# Shaping a minibinder against a Bet v I/major latex family protein

The target was a Bet v I/Major latex protein domain-containing protein from the BOP clade of grasses. Its binding site combined a turn of small residues with a neighbouring hydrophobic patch and a charged rim.

Target sequence: MGEEAAKDHHQQQWSGGVEATLPRTPPSAAWARVAGAAFFAAHLYLPGIDVCERVADAGDVRHVASSASGMWARERLLETDHAARRLRYAVVDSNMGFGRYVATLRVVDLEEDGGGGGGGHGGGCRIVWGFECDAVRGGGERWSEAAMVARLGDSVKGMAERVQRAVAEEEEEGEGGVAA

Starting 72-residue minibinder: SIAELVREGRISPWKGQWLLAAAQGFSESLREAMPDFSDEELEYLIRRLAGSENPDDRAFLAVLRRLAERRR

Co-folded model of the target and the binder:
Amino acid sequence: MGEEAAKDHHQQQWSGGVEATLPRTPPSAAWARVAGAAFFAAHLYLPGIDVCERVADAGDVRHVASSASGMWARERLLETDHAARRLRYAVVDSNMGFGRYVATLRVVDLEEDGGGGGGGHGGGCRIVWGFECDAVRGGGERWSEAAMVARLGDSVKGMAERVQRAVAEEEEEGEGGVAA
Amino acid sequence: SIAELVREGRISPWKGQWLLAAAQGFSESLREAMPDFSDEELEYLIRRLAGSENPDDRAFLAVLRRLAERRR
Repeated sequence: MGEEAAKDHHQQQWSGGVEATLPRTPPSAAWARVAGAAFFAAHLYLPGIDVCERVADAGDVRHVASSASGMWARERLLETDHAARRLRYAVVDSNMGFGRYVATLRVVDLEEDGGGGGGGHGGGCRIVWGFECDAVRGGGERWSEAAMVARLGDSVKGMAERVQRAVAEEEEEGEGGVAA
Repeated sequence: SIAELVREGRISPWKGQWLLAAAQGFSESLREAMPDFSDEELEYLIRRLAGSENPDDRAFLAVLRRLAERRR
């Protein structure tokens, strides 16, 4: 007789993925803005986040927060593969009502079969952001998988804009073009 | 402040984050992800934020008042 009635809540897991295109940002430059040391400076690339710091005594955990909204989360970096430009992290504590939540962030080439000369266009990439989590059950709010995907879609778009701007500004400064 | 109310457990941090995004501008994704604010909650939040000198709270108040007006 299974636990079918009691196990229906266990089956409520959410998953999804969103992406944004950075038409003129090289994949390696975008990766440098979100991975490695930059993972622990997320306030520079995540919209709505103004605090990011490593957690003391937990060097692979970042604390991210919004002073204006009061949200916070602590996220452990599980894996970084620089050759594949992929990283994974998990929420390990938060005030957002998360249970299990694992995310994957990748930066991929704008490679295509019949693309422009030189193959995978060193000037463009896509940020791909996926998640898998338990259904979120926060204080009387009604959240859905679709709402989570919509929220993350807004966030990845803002992330792409911030990364793209930061890389473009760095390139202008590096060329000595400081007139602007 | 909204952040203090979140810290006290009086409003969900998801609602705080939504208000932050809405104060900076709407998008289709943001409207799709709008939390369910009750009329009583809107009135409560408007009262608690009225008179705040915090610039973020003033922007949140403008959003909350707009939501309340569309309900009436």

The turn comprised target S67, A68 and S69, and the patch included target M96, F98, V136, W143 and M148. Binder helix 2 supplied most of the starting contacts, flanked by helices 1 and 5.

All structures were computed, and each swap's effect was inferred from the modelled interface rather than measured. Every step began from the current lead, the best design up to that point.

## The turn and the hydrophobic patch

Step 1 made the swap L20F in binder helix 2, and predicted affinity was lower. Leucine had rested against target G48, A68 and S69. Phenylalanine kept the first two but lost S69, as did the packing of binder Q17, suggesting that the rigid ring fitted the turn less well.

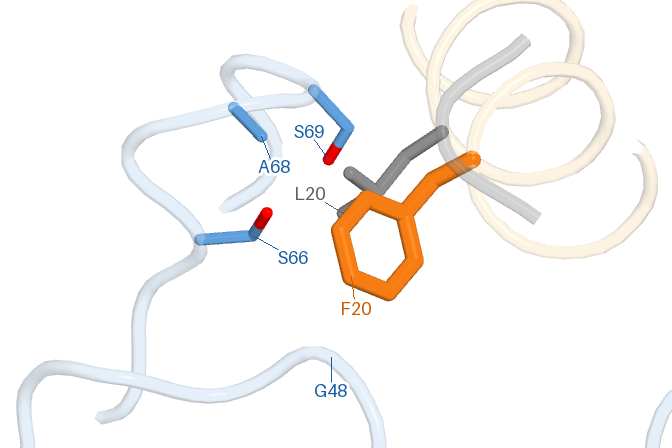
L20F is shown with the old side chain in gray, the new one in orange, and target G48, S66, A68 and S69 in blue. In every panel, a dashed line is a polar contact in that particular model; the text goes by what most predictions agree on, which may be fewer bonds.

Step 2, A3H in helix 1, was predicted to be very harmful. Alanine had only grazed target S67 through G70, and with histidine the binder could not be placed reliably. There may have been too little room for a ring so near the turn.

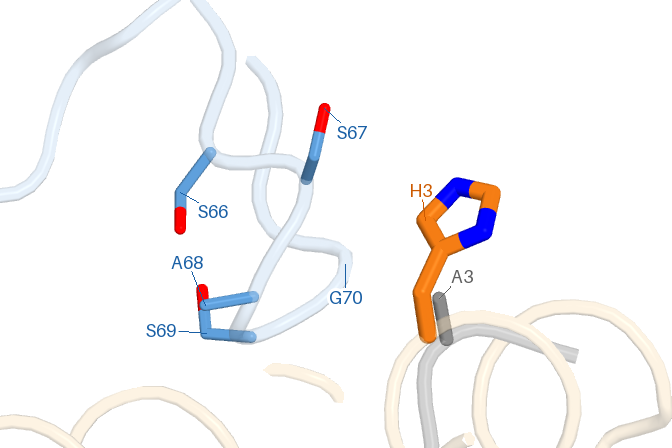
A3H is shown beside target S66 through G70.

With W14D in helix 2, step 3 gave much lower predicted affinity. Tryptophan had hydrogen-bonded to the backbone of target M96 and nestled among M96, F98, V136, W143 and M148. The variant had no dependable binding pose, plausibly because a short, charged aspartate could not cover this greasy patch.

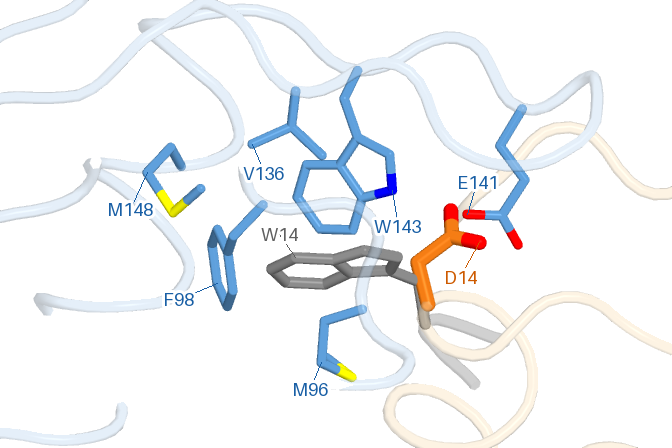
W14D is laid onto the earlier pose among target M96, F98, V136, W143 and M148.

## Helix 5 and target A68

F60A, in step 4, was predicted to be strongly harmful. The phenylalanine had leaned on target A68, whereas alanine made no consistent contact. Binder Q17 also lost its hydrogen bond and packing with target S69. New hydrogen bonds from binder A3 and S29 to target A68 and D154, respectively, apparently did not compensate.

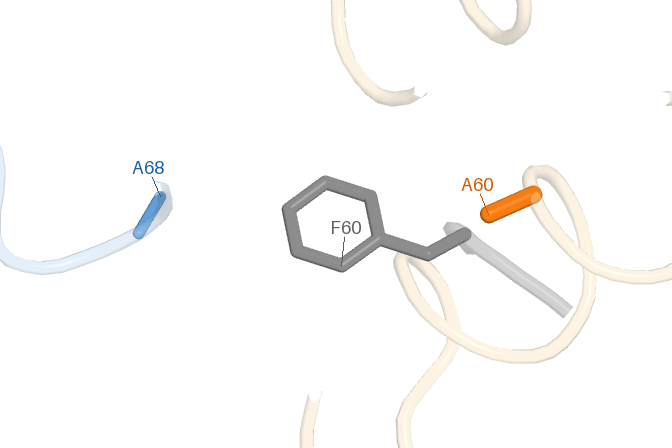
F60A is shown next to target A68.

Step 5 tried F60I, and predicted affinity was far lower. Isoleucine also failed to hold target A68, and binder W14 lost touch with target M148. Together, these two swaps suggested that the position needed the ring's reach and shape as well as its hydrophobicity.

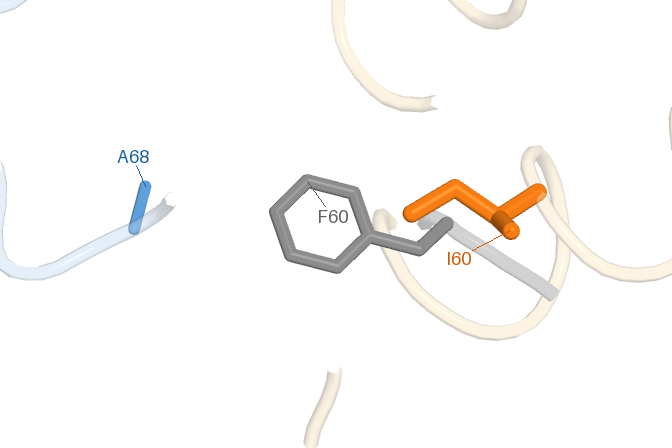
F60I is shown facing target A68.

## Along helix 2 and the loop before it

In step 6, K15Q left predicted affinity much lower. Lysine had lain against target E141, while glutamine hydrogen-bonded to target R142 instead. A neutral hydrogen bond was probably a poor exchange for a positive charge beside an acidic residue.

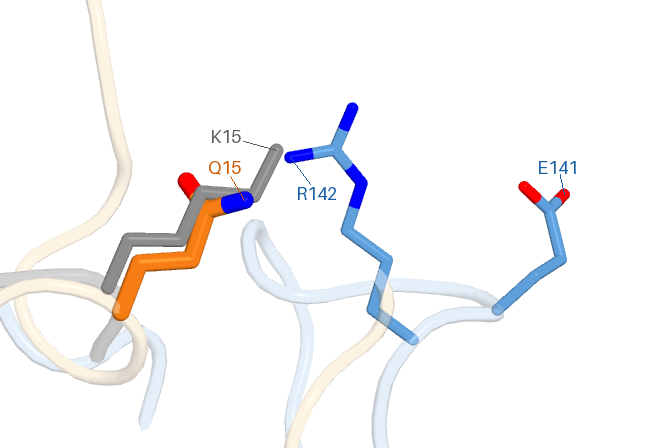
K15Q is shown with target E141 and R142.

Q17Y, step 7, was predicted to be harmless but no better, so it was not kept. Glutamine had hydrogen-bonded to target S69 and touched both S69 and M71. Tyrosine kept M71 and reached target R151, which may have offset losing S69 and the contact between binder W14 and target M148.

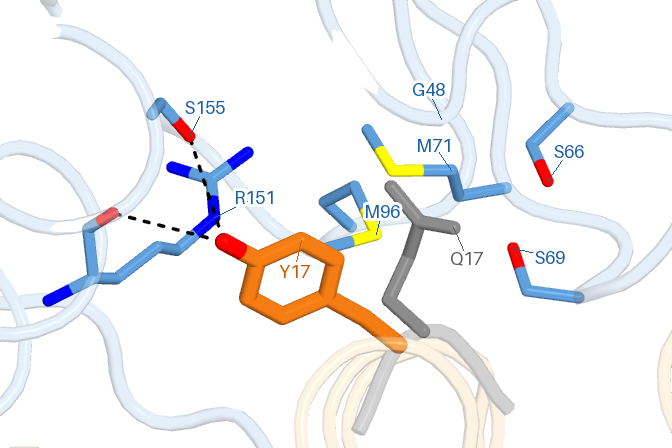
Q17Y is shown among target residues including S69, M71 and R151.

Step 8 introduced L20K, which was predicted to be very harmful. Leucine's contacts with target G48, A68 and S69 gave way to an uncertain pose. These small, uncharged residues presumably offered little to repay stripping water from a lysine.

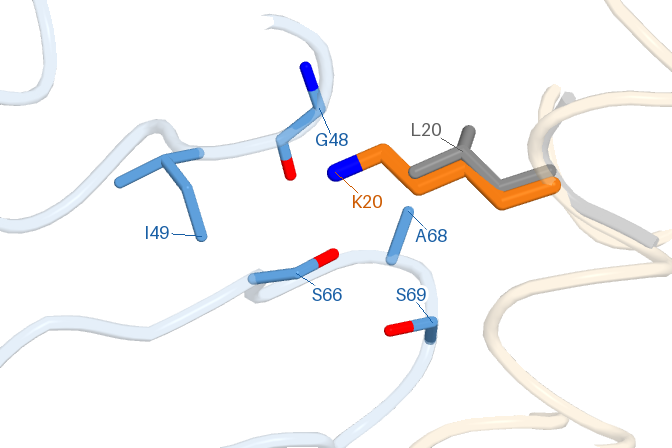
L20K is overlaid on the earlier pose near target G48, I49, A68 and S69.

After G16A in step 9, predicted affinity was higher, and this variant became the current lead. Glycine had scarcely reached target S69, but alanine's methyl group settled against it, although binder V6 lost contact with target G70. The methyl probably filled a small gap, and alanine may also have steadied the helix.

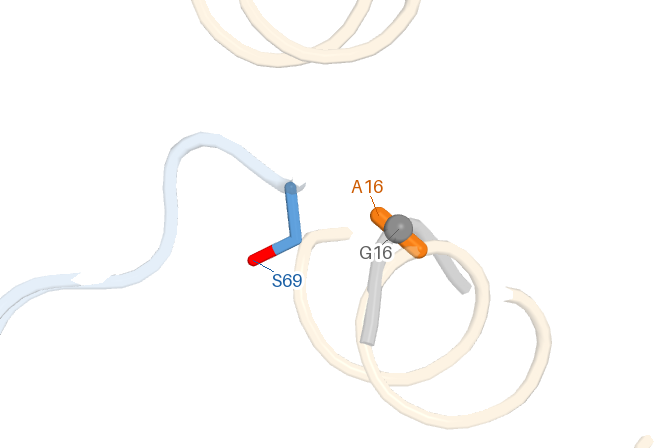
G16A is shown beside target S69.

Step 10 made S12D in the loop before helix 2, leaving predicted affinity about the same. Serine had touched target G139 in the current lead, and aspartate hydrogen-bonded to that residue's backbone. Such a bond may gain little when it merely replaces one with water. Serine stayed.

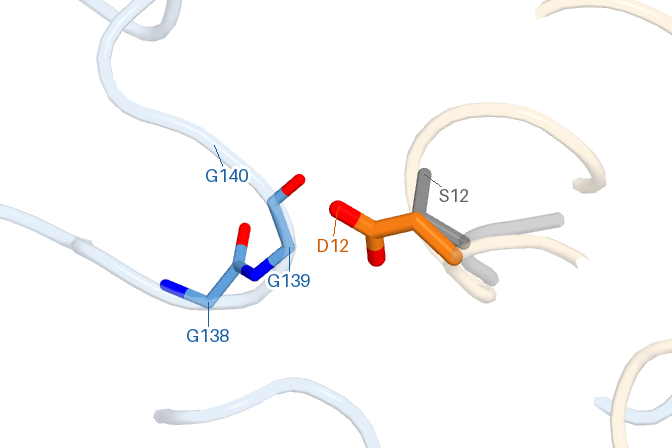
S12D is shown with target G138, G139 and G140.

Q17R, in step 11, was predicted to be severely harmful. Glutamine had engaged target S69 and M71, but the arginine variant found no reliable placement. Since bulky tyrosine had been tolerated, size alone seemed an unlikely cause, and repulsion from nearby target R151 was one possibility.

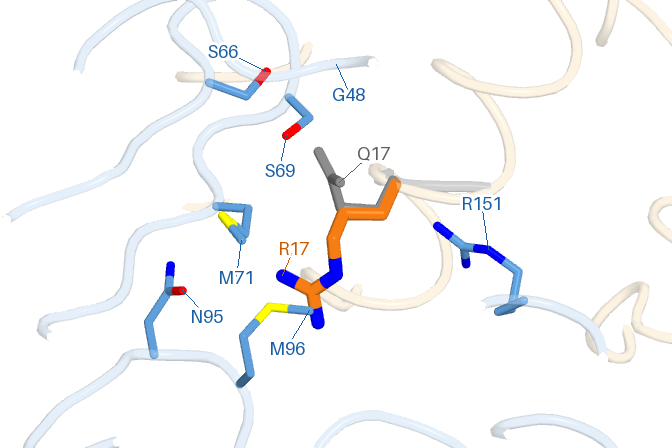
Q17R is laid onto the earlier pose near target S69, M71 and R151.

In step 12, A16H gave far lower predicted affinity. Alanine had fitted against target S69, whereas histidine left the pose unresolved. The space that accepted a methyl group was probably too tight for a ring.

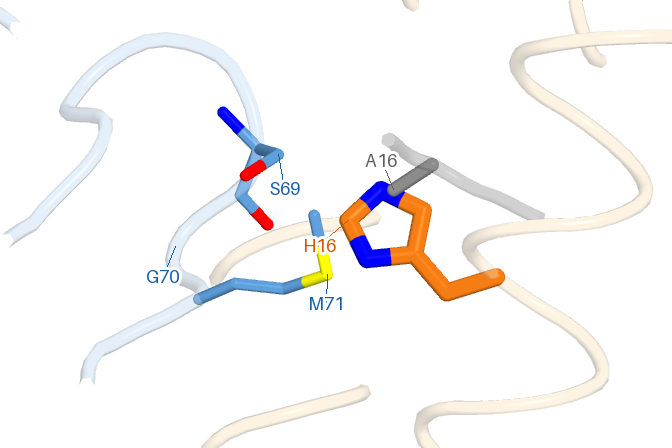
A16H is shown beside target S69, G70 and M71.

Step 13, P13I at the start of helix 2, was predicted to be highly harmful. Isoleucine kept proline's contacts with target N95 and M96 and added M71, while binder Q17 stopped packing against target S69. These changes did not explain so large a drop. Proline's constrained backbone may have helped position the helix.

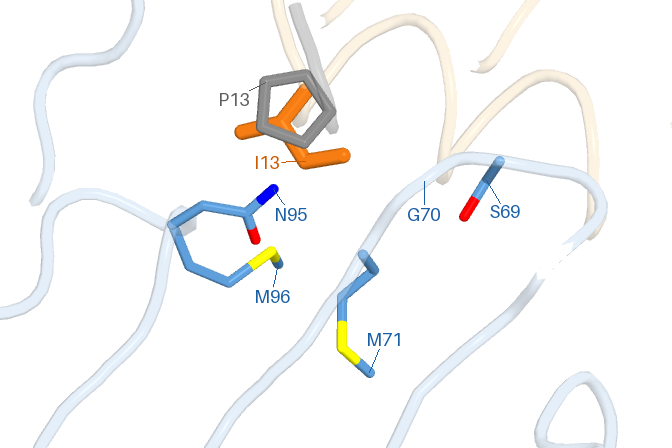
P13I is shown with target residues including M71, N95 and M96.

## Helix 1 beside the turn

I2V, step 14, was predicted to be harmless, with no gain to carry forward. Isoleucine had pressed against target S69, and the shorter valine only brushed A68 and S69. That direct contact seemed to matter little.

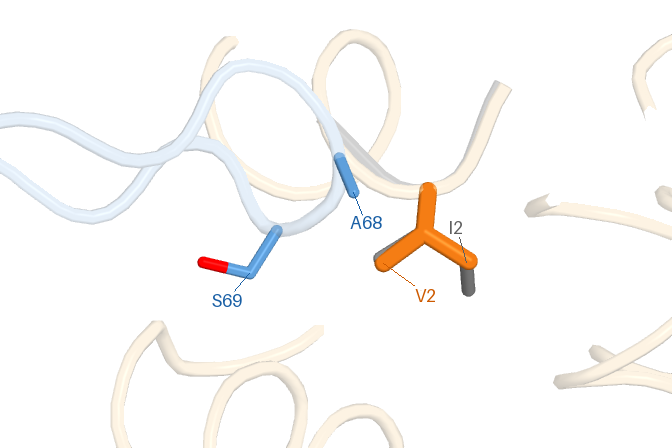
I2V is shown near target A68 and S69.

I2M, step 15, was predicted to be helpful and joined G16A in the current lead. Methionine itself only skimmed target A68 and S69, but binder F60 gained a contact with target S69. As valine had touched just as lightly, the benefit may have been indirect, with flexible methionine letting the ring settle closer.

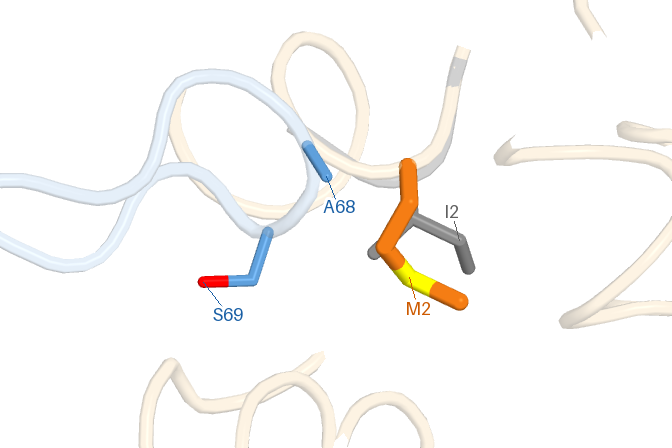
I2M is shown near target A68 and S69.

## Helix 2 and the loop after it

Step 16 repeated L20F on the current lead, and predicted affinity was much lower. Leucine had packed only against target G48, and phenylalanine added A68. However, binder P13 lost target M71, and binder Q17 lost both its hydrogen bond and packing with target S69. The ring may have nudged helix 2 out of position.

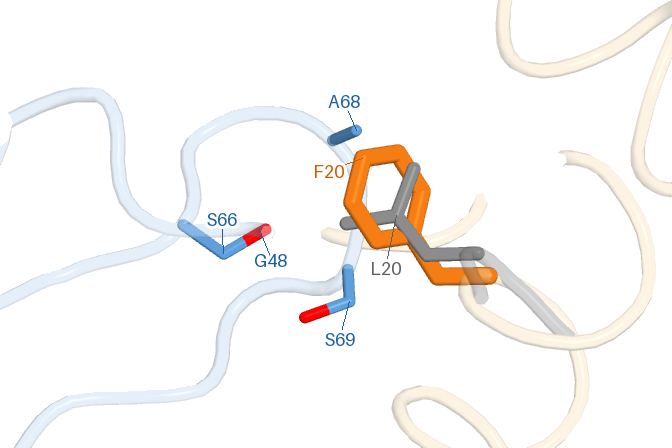
L20F is shown with target G48, S66, A68 and S69.

With the loop swap F26G in step 17, predicted affinity was essentially unchanged, and the swap was not kept. Phenylalanine had made no lasting target contact, and glycine just grazed target D154. A new hydrogen bond from the backbone of binder S27 to target D154 may have balanced the packing lost by binder P13, Q17 and A33 against target M71, S69 and R151, respectively.

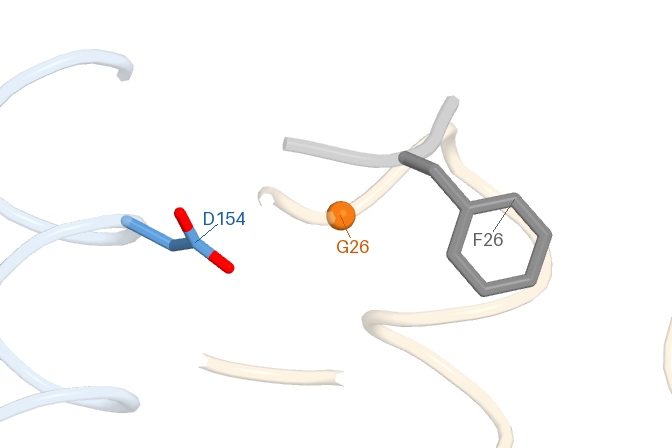
F26G is shown next to target D154.

Step 18, L20A, was predicted to be very harmful. Alanine gave up leucine's contact with target G48 and hardly reached S69, while binder Q17 lost its hydrogen bond and packing with target S69. With smaller, aromatic and charged replacements all faring worse, this position appeared to need a medium-sized aliphatic side chain.

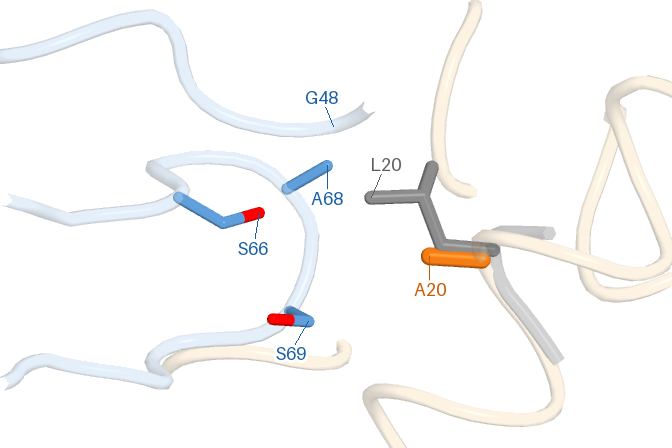
L20A is shown among target G48, S66, A68 and S69.

## The interface as a whole

The best design came from step 15 and carried G16A and I2M. Its predicted affinity was far higher than the starting design's, and its interface was modelled with confidence.

Final sequence: SMAELVREGRISPWKAQWLLAAAQGFSESLREAMPDFSDEELEYLIRRLAGSENPDDRAFLAVLRRLAERRR

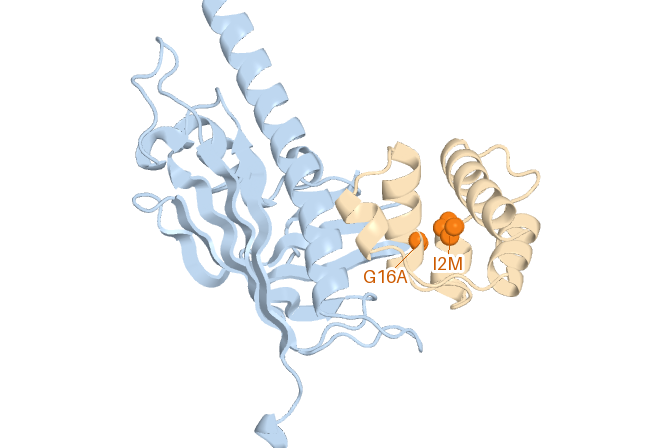
The final complex is shown with the target in pale blue, the binder in pale orange, and the side chains changed by I2M and G16A as orange spheres.

The predictions favored an interface carried by binder helix 2: a rigid P13 against target M71, N95 and M96, a large aromatic W14 in the hydrophobic patch, and a positive K15 forming a salt bridge with target E141. Around the target's turn, they favored a small alanine at binder position 16, neutral glutamine or tyrosine at 17, leucine at 20, phenylalanine at 60 and methionine at 2.

Binder S27, S29, L30 and A33 also met the target helix bearing A150, R151 and D154, though these binder positions were never varied. Positions 12 and 26 each tolerated the one swap tried.

The changes to avoid in the binder, according to the predictions, were bulky rings at 3, 16 or 20, positive charge at 17 or 20, smaller side chains at 20 or 60, and loss of the proline, tryptophan or lysine at 13 to 15.